Engineer: What surface does this nanobody cover on Fe2+ transport system protein A, from unclassified Rhodospirillaceae?

The target sequence is: MQNSQMEALTLADLGPGQSGCVVKVADDALGHNLAAMGLVRGATVSLNRTAPMGNPRIYAIKGYQLSLRNEDARKVLLRLS

The starting nanobody is: QVQLVESGGGPVEAGGSLRLSCAASGRNVDRYAYAWFRQAPGKEREFLSVLVWSYGITSIADSVKGRFTMSRDPAKITVYLQMNGLKPEDTAVYYCAAVAEEDAKYLGDPSSYDDWGQGTQVTVSS

In silico complex, binder last:
Amino acid sequence: MQNSQMEALTLADLGPGQSGCVVKVADDALGHNLAAMGLVRGATVSLNRTAPMGNPRIYAIKGYQLSLRNEDARKVLLRLS
Amino acid sequence: QVQLVESGGGPVEAGGSLRLSCAASGRNVDRYAYAWFRQAPGKEREFLSVLVWSYGITSIADSVKGRFTMSRDPAKITVYLQMNGLKPEDTAVYYCAAVAEEDAKYLGDPSSYDDWGQGTQVTVSS
């Protein structure tokens, strides 16, 4: 039986060095620009282990470091990987 | 369309720092994504960083993380590339590029950008 809390996890909920796989990004202008930067469904993303714990936070995507404010990161749904 | 003017390049000793500037002018300049690329002799243009103006979202390529930082001045439509710990391998022409946020796709690809500056030379001596 799967724990349904995994579907409520957002990018902003990652701890340092944790990784997740993007499930859904907002279907709006913000989501369009995030997708343009590689933050798409199926992408693996992690919180930079050495990043500040503040706002914005720095995330690692393959090849890139992405800086997002916490309010924007909350609009990206993940599953832990 | 926006017009882009880079400045701040020049010679620098290895280990040194430079700050590049890119001033944007035109219509709707606050609705563009702005990127830095560089091109060393005989190489393809290499993505360094991008800033999506409306959201303040930035990304930086892994090849320069920890050394290069992109930032902006909201009072004037200007983006910056702060370059620290410079190495001879950083020698290149550095370009600012822009694309309207609504047209943005694959922002790590030079072909995604509609507007380019003329470039500024950075030369790092050993």

Analyst: It covers a helix and a neighboring strand. On the helix, the binder's CDR2 meets target A29, L30, N33, L34 and M37, while CDR3 hydrogen-bonds to H32 and A36. Binder T58, I60 and D62 pair backbone to backbone with target S67, Q65 and G63. Numbering runs sequentially along each chain, without an antibody scheme. All structures and outcomes here are computed, not measured.

Engineer: Taking the best design so far as the template, is binding enhanced by T58->A?

Analyst: No, predicted binding is greatly diminished. T58 in CDR2 makes a backbone hydrogen bond to target S67, and with alanine the complex has no reliable placement. Alanine could make that bond too, but it favors strands less than threonine does, which may weaken the pairing.

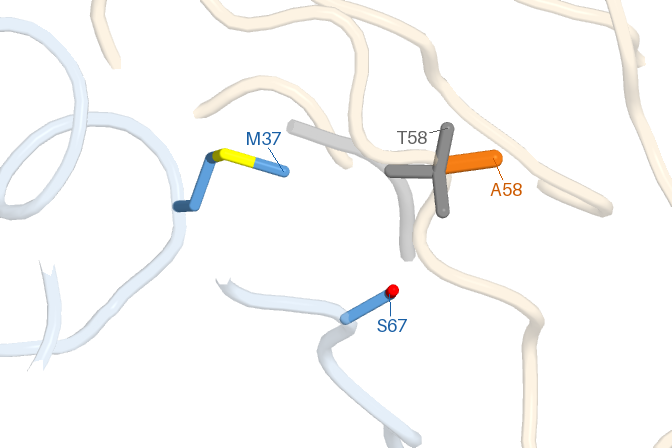
T58->A overlaid on the template's pose near target M37 and S67, with the old side chain gray, the new one orange and target residues blue. Only one of the repeated predictions is pictured each time, with dashes for its possible hydrogen bonds; some don't hold up in repeat predictions, and the text doesn't count them.

Engineer: Would ordering V50->W give me a better binder?

Analyst: No, a far worse one is predicted. V50 in CDR2 only grazes target M37, and the tryptophan variant cannot be placed with confidence. The large ring probably lacks room there.

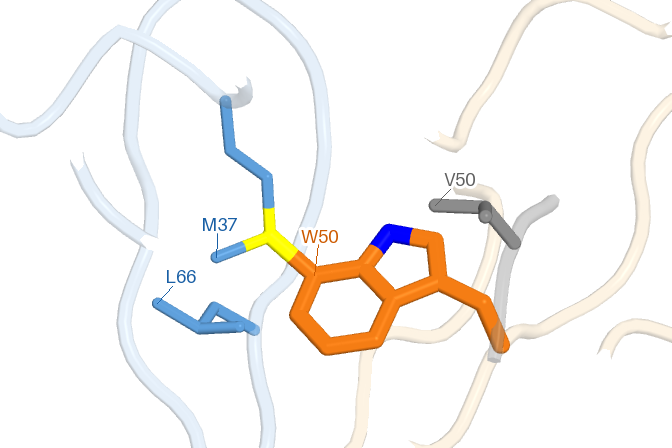
V50->W beside target M37 and L66.

Engineer: Would A104->K bind better or worse than the template?

Analyst: Much worse, by prediction. The backbone of A104 in CDR3 hydrogen-bonds to target H32, and with lysine no dependable pose emerges. A long, charged side chain may keep the loop from settling against the helix.

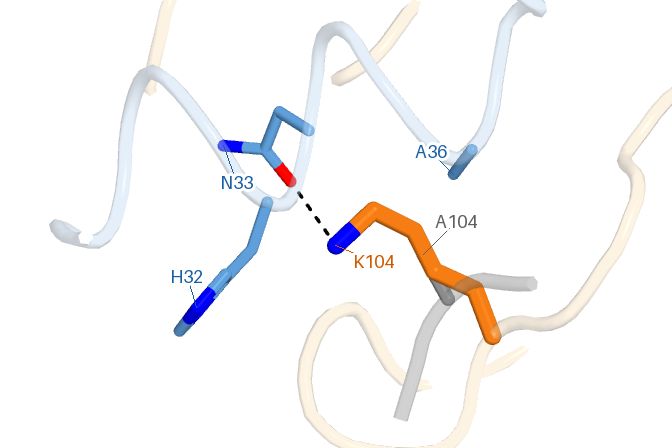
A104->K near target H32, N33 and A36.

Engineer: Is binding enhanced by V52->F with S59->P?

Analyst: No, computed binding falls sharply and the pose becomes uncertain. In the template's CDR2, V52 rests on target N33, and S59 lightly brushes M37 and Y64 through L66. Phenylalanine could crowd the helix, or proline could distort the paired strand. Neither change can be singled out.

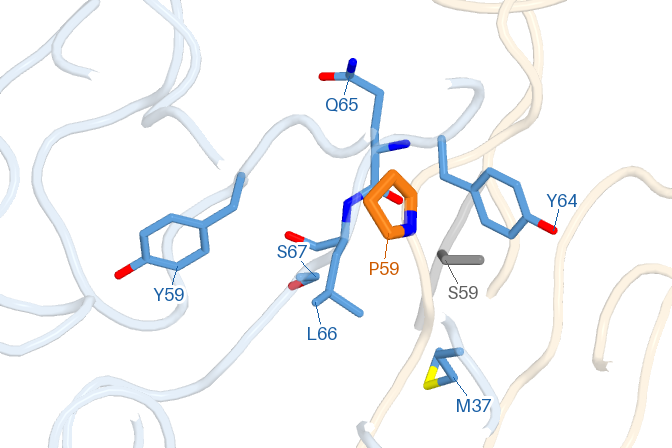
S59->P overlaid on the template's pose near target M37, Y64, Q65 and L66.

Engineer: Would G56->D give me a better binder?

Analyst: Yes, a better one is predicted, and it becomes the template. Neither residue at this CDR2 position touches the target steadily, and binder Y106 even loses its backbone hydrogen bond to target A36. The contacts don't explain the gain.

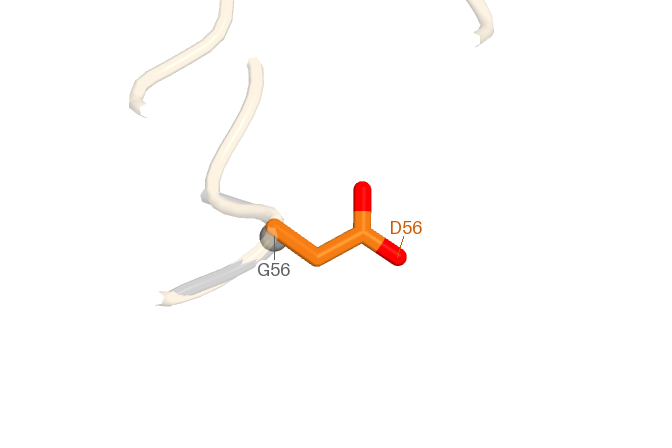
G56->D, with no target residue close enough to draw.

Engineer: Would E102->R with Y106->N bind better or worse?

Analyst: Better, as modelled, so both CDR3 changes are kept. R102 retains the backbone hydrogen bond to target H32. Where Y106 only skims target A36 and Y64, N106 restores the backbone bond to A36, though framework F47 loses contact with Y64. The restored bond or the charge reversal might help, but their effects aren't separated.

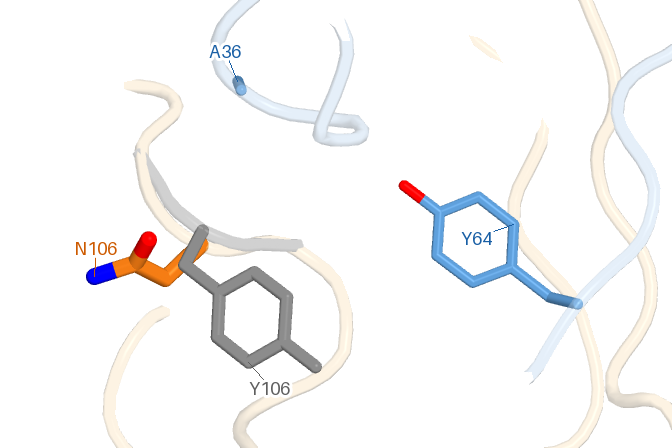
Y106->N beside target A36 and Y64.

Engineer: Is binding enhanced by I57->T with A104->Q?

Analyst: No, it is predicted to be greatly diminished, with no trustworthy pose. I57 in CDR2 sits against target L34, M37 and L68, a hydrophobic patch that a smaller, polar threonine should suit poorly. Glutamine also enlarges position 104, whose backbone bonds to target H32, so either could be responsible.

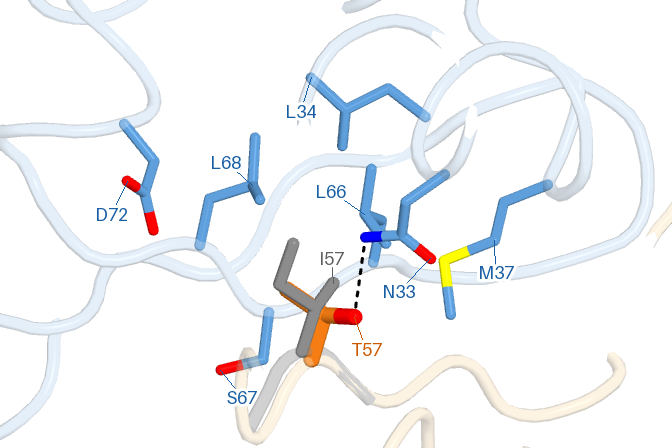
I57->T near target L34, M37 and L68.

Engineer: Would R102->F with L107->Q give me a better binder?

Analyst: No, expect a far worse one, with its placement unresolved. In the template's CDR3, R102 bonds through its backbone to target H32, and L107 both rests on A36 and bonds to its backbone. Glutamine might lose that nonpolar contact, or phenylalanine might unsettle the loop.

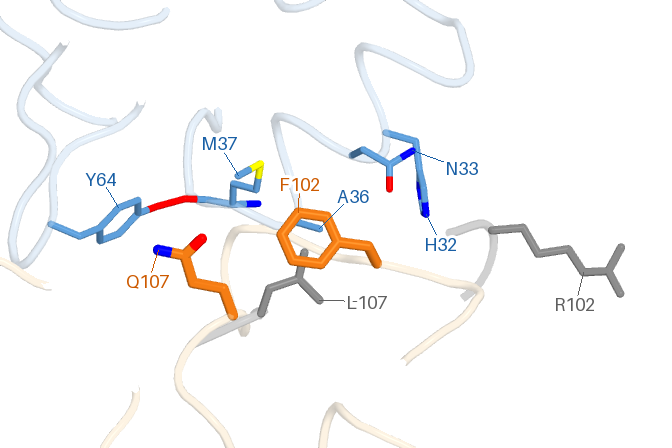
L107->Q and R102->F overlaid on the template's pose near target H32, N33, A36 and M37.

Engineer: Would I57->K with D103->R bind better or worse?

Analyst: Far worse in the prediction, which finds no convincing pose. Lysine would put a charge into the hydrophobic patch that I57 covers, which is usually costly. D103 in CDR3 only grazes target H32, so I suspect the lysine, though arginine may contribute.

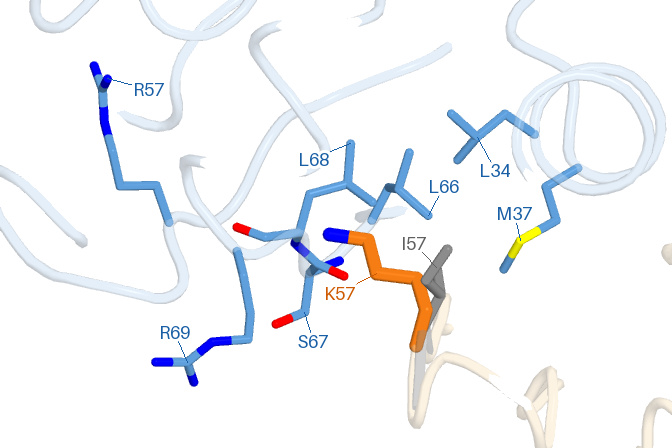
I57->K overlaid on the template's pose near target L34, M37, R57 and L68.

Engineer: Is binding enhanced by E101->N?

Analyst: No, predicted binding is diminished. This CDR3 position keeps its backbone hydrogen bond to target H32, and asparagine adds contact with N33. The contacts don't account for the loss, though glutamate's charge or reach may matter.

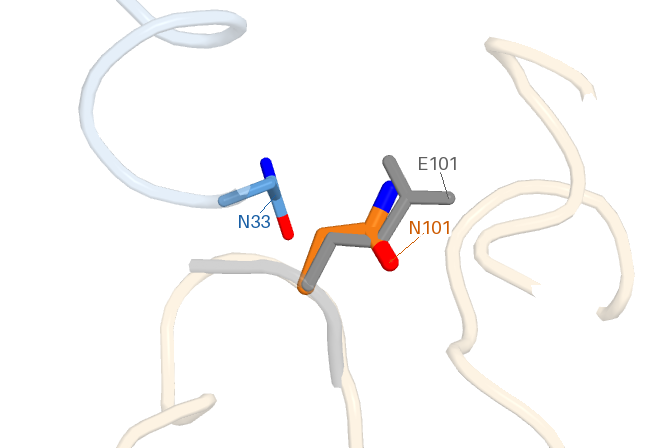
E101->N beside target N33.

Engineer: Would D103->A give me a better binder?

Analyst: No, an equivalent one is predicted, so D103 stays. Both residues make only glancing contact with target H32, suggesting that the carboxylate contributes little.

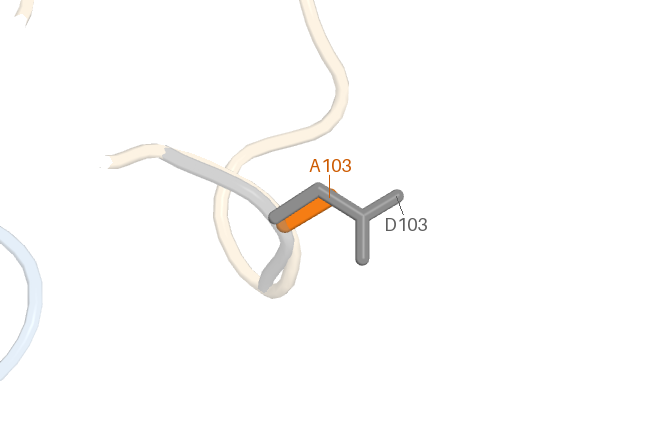
D103->A, with no target residue near enough to show.

Engineer: Would S59->N bind better or worse?

Analyst: Worse, as computed. In the current template, S59 lies against target Y64 and L66, and asparagine reaches M37 as well. Its larger polar group may be uncomfortable among these mostly nonpolar neighbors despite the added contact.

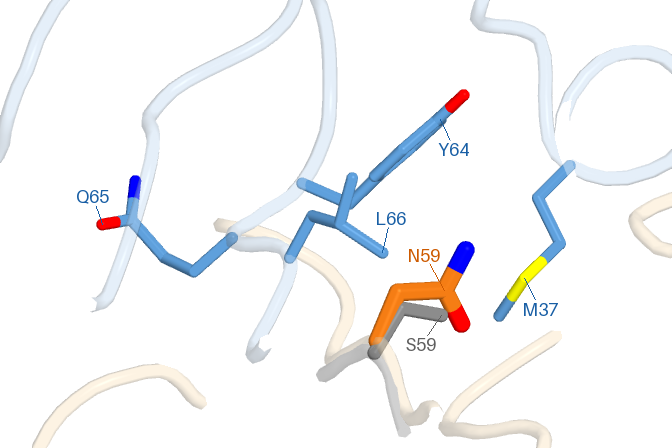
S59->N among target M37, Y64, Q65 and L66.

Engineer: Is binding enhanced by V52->E with Y55->W?

Analyst: No, modelled binding drops steeply, and the binder has no well-defined position. In the template, V52 lies on target N33 and M37, while Y55 in CDR2 covers A29 and L30 and hydrogen-bonds to the L30 backbone. Glutamate brings charge beside methionine, and tryptophan removes the hydroxyl while adding bulk. Either could do the damage.

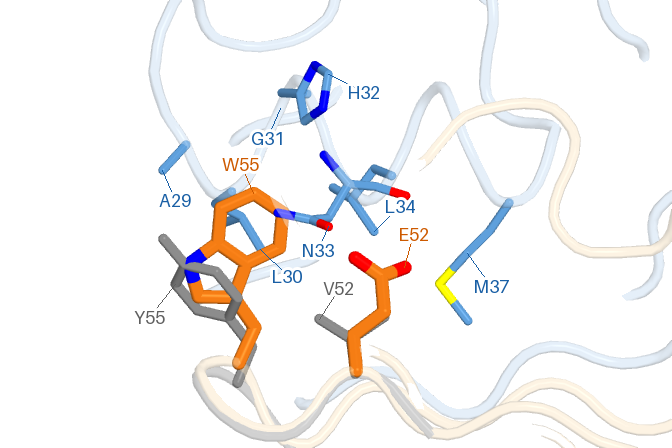
Y55->W and V52->E overlaid on the template's pose near target A29, L30, N33 and M37.

Engineer: Would L107->Y give me a better binder?

Analyst: Yes, a better one by prediction, and it is the new template. Tyrosine keeps leucine's contact and backbone bond with target A36, extends over N33 and M37, and hydrogen-bonds to N33. A long, largely nonpolar side chain with a polar tip seems to suit this spot.

Elsewhere, binder F47 regains target Y64, while I57 loses L34, S59 loses Y64, and N106 loses its bond to A36.

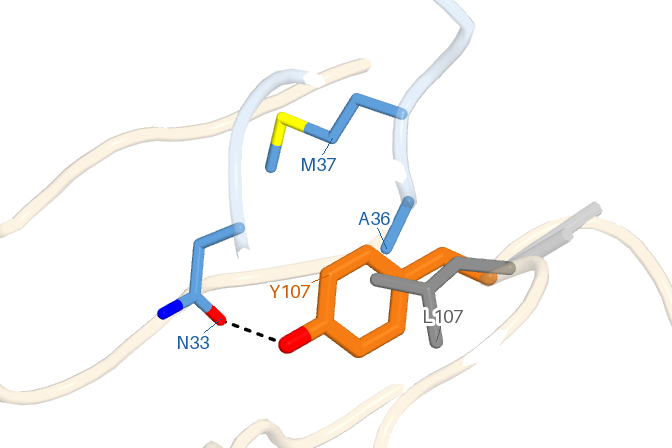
L107->Y beside target N33, A36 and M37.

Engineer: Would V50->I with T58->Y bind better or worse?

Analyst: The prediction is worse. I50 presses on target M37, which valine only grazes, and Y58 keeps the backbone bond to S67 while also leaning on that residue. Binder D62 gains a bond to target G63, and A104 gains contact with N33.

However, binder E101 and R102 lose their bonds to target H32, and Y107 no longer lies against N33. The added bulk may shift CDR3, though it is unclear which change is responsible.

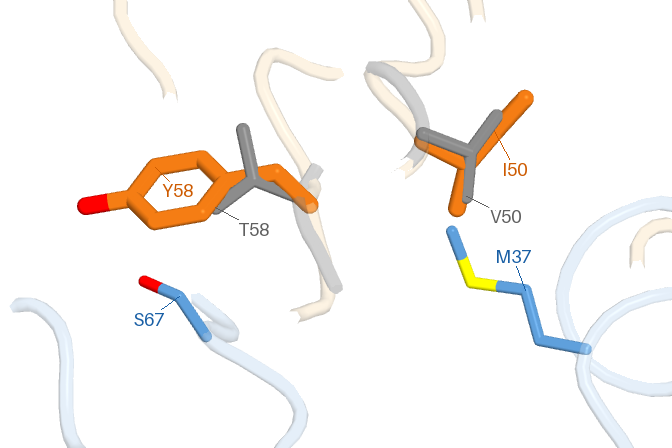
T58->Y and V50->I near target M37 and S67.

Engineer: Is binding enhanced by T58->I with G108->Y?

Analyst: Yes, predicted binding is enhanced, and both join the template. I58, beta-branched like threonine, preserves the backbone bond to target S67. In CDR3, G108 only brushes target Y64, whereas tyrosine lies against M37 and Y64 and hydrogen-bonds to the M37 backbone. That bridge from helix to strand is a plausible cause, but neither change is tested alone.

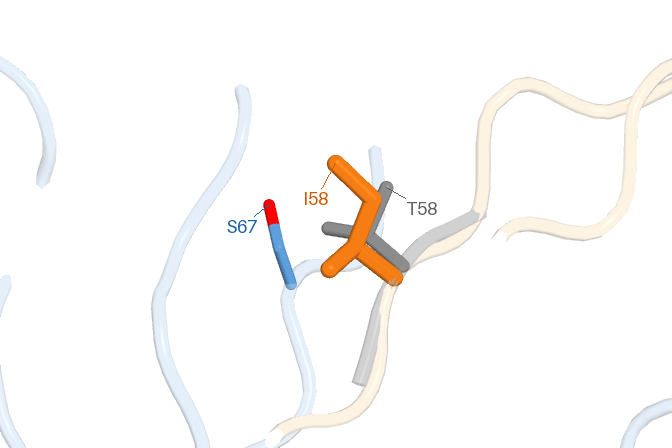
T58->I beside target S67.

Engineer: Would K105->E with Y107->K give me a better binder?

Analyst: No, an equivalent one is predicted, so the template stays. Position 105 in CDR3 just skims target A36 with either charge. K107 reproduces tyrosine's hydrogen bond to N33, its backbone bond to A36 and its contact with A36 and M37, suggesting that a long chain with a polar tip can replace the ring. Binder S59 loses target M37 and L66, and E101 loses its bond to H32.

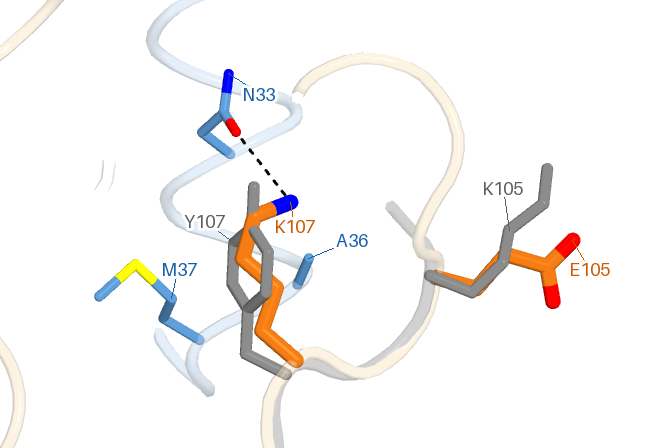
Y107->K and K105->E near target N33, A36 and M37.

Engineer: Which design is best overall?

Analyst: The one carrying G56->D, T58->I, E102->R, Y106->N, L107->Y and G108->Y. It is predicted to bind far better than the start, with a confidently modelled interface.

Its sequence is: QVQLVESGGGPVEAGGSLRLSCAASGRNVDRYAYAWFRQAPGKEREFLSVLVWSYDIISIADSVKGRFTMSRDPAKITVYLQMNGLKPEDTAVYYCAAVAERDAKNYYDPSSYDDWGQGTQVTVSS

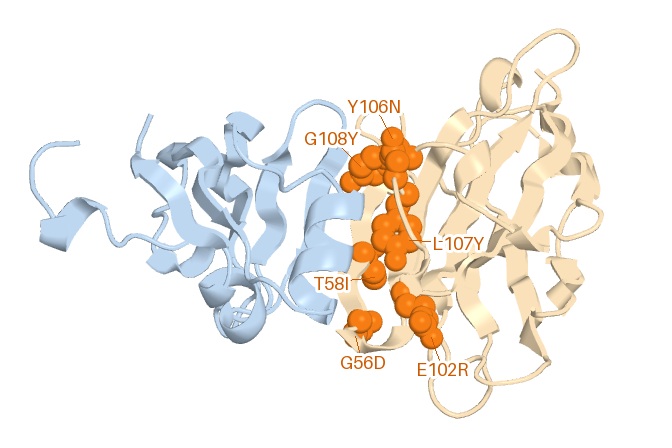
The final complex, with the target pale blue, the binder pale orange and side chains that differ from the start as orange spheres.

Engineer: What does this target want from a binder?

Analyst: The predictions favor backbone pairing from binder positions 58, 60 and 62 to target S67, Q65 and G63, with beta-branched threonine or isoleucine at 58. They favor nonpolar cover around target M37 and L68 from binder V52 and I57, with Y55 over A29 and L30, although changes to those residues are only seen in pairs.

In CDR3, they favor backbone bonds to target H32 from E101, R102 and a small A104. Position 107 suits a long side chain that crosses target A36 and M37 and hydrogen-bonds to N33, and Y108 appears useful between M37 and Y64. Away from the contacts, they prefer aspartate to glycine at 56.

They argue against tryptophan at 50, alanine at 58, asparagine at 59 or 101, and lysine at 104. More tentatively, they disfavor polar or charged residues at 52 and 57, where the binder meets the target's nonpolar patch.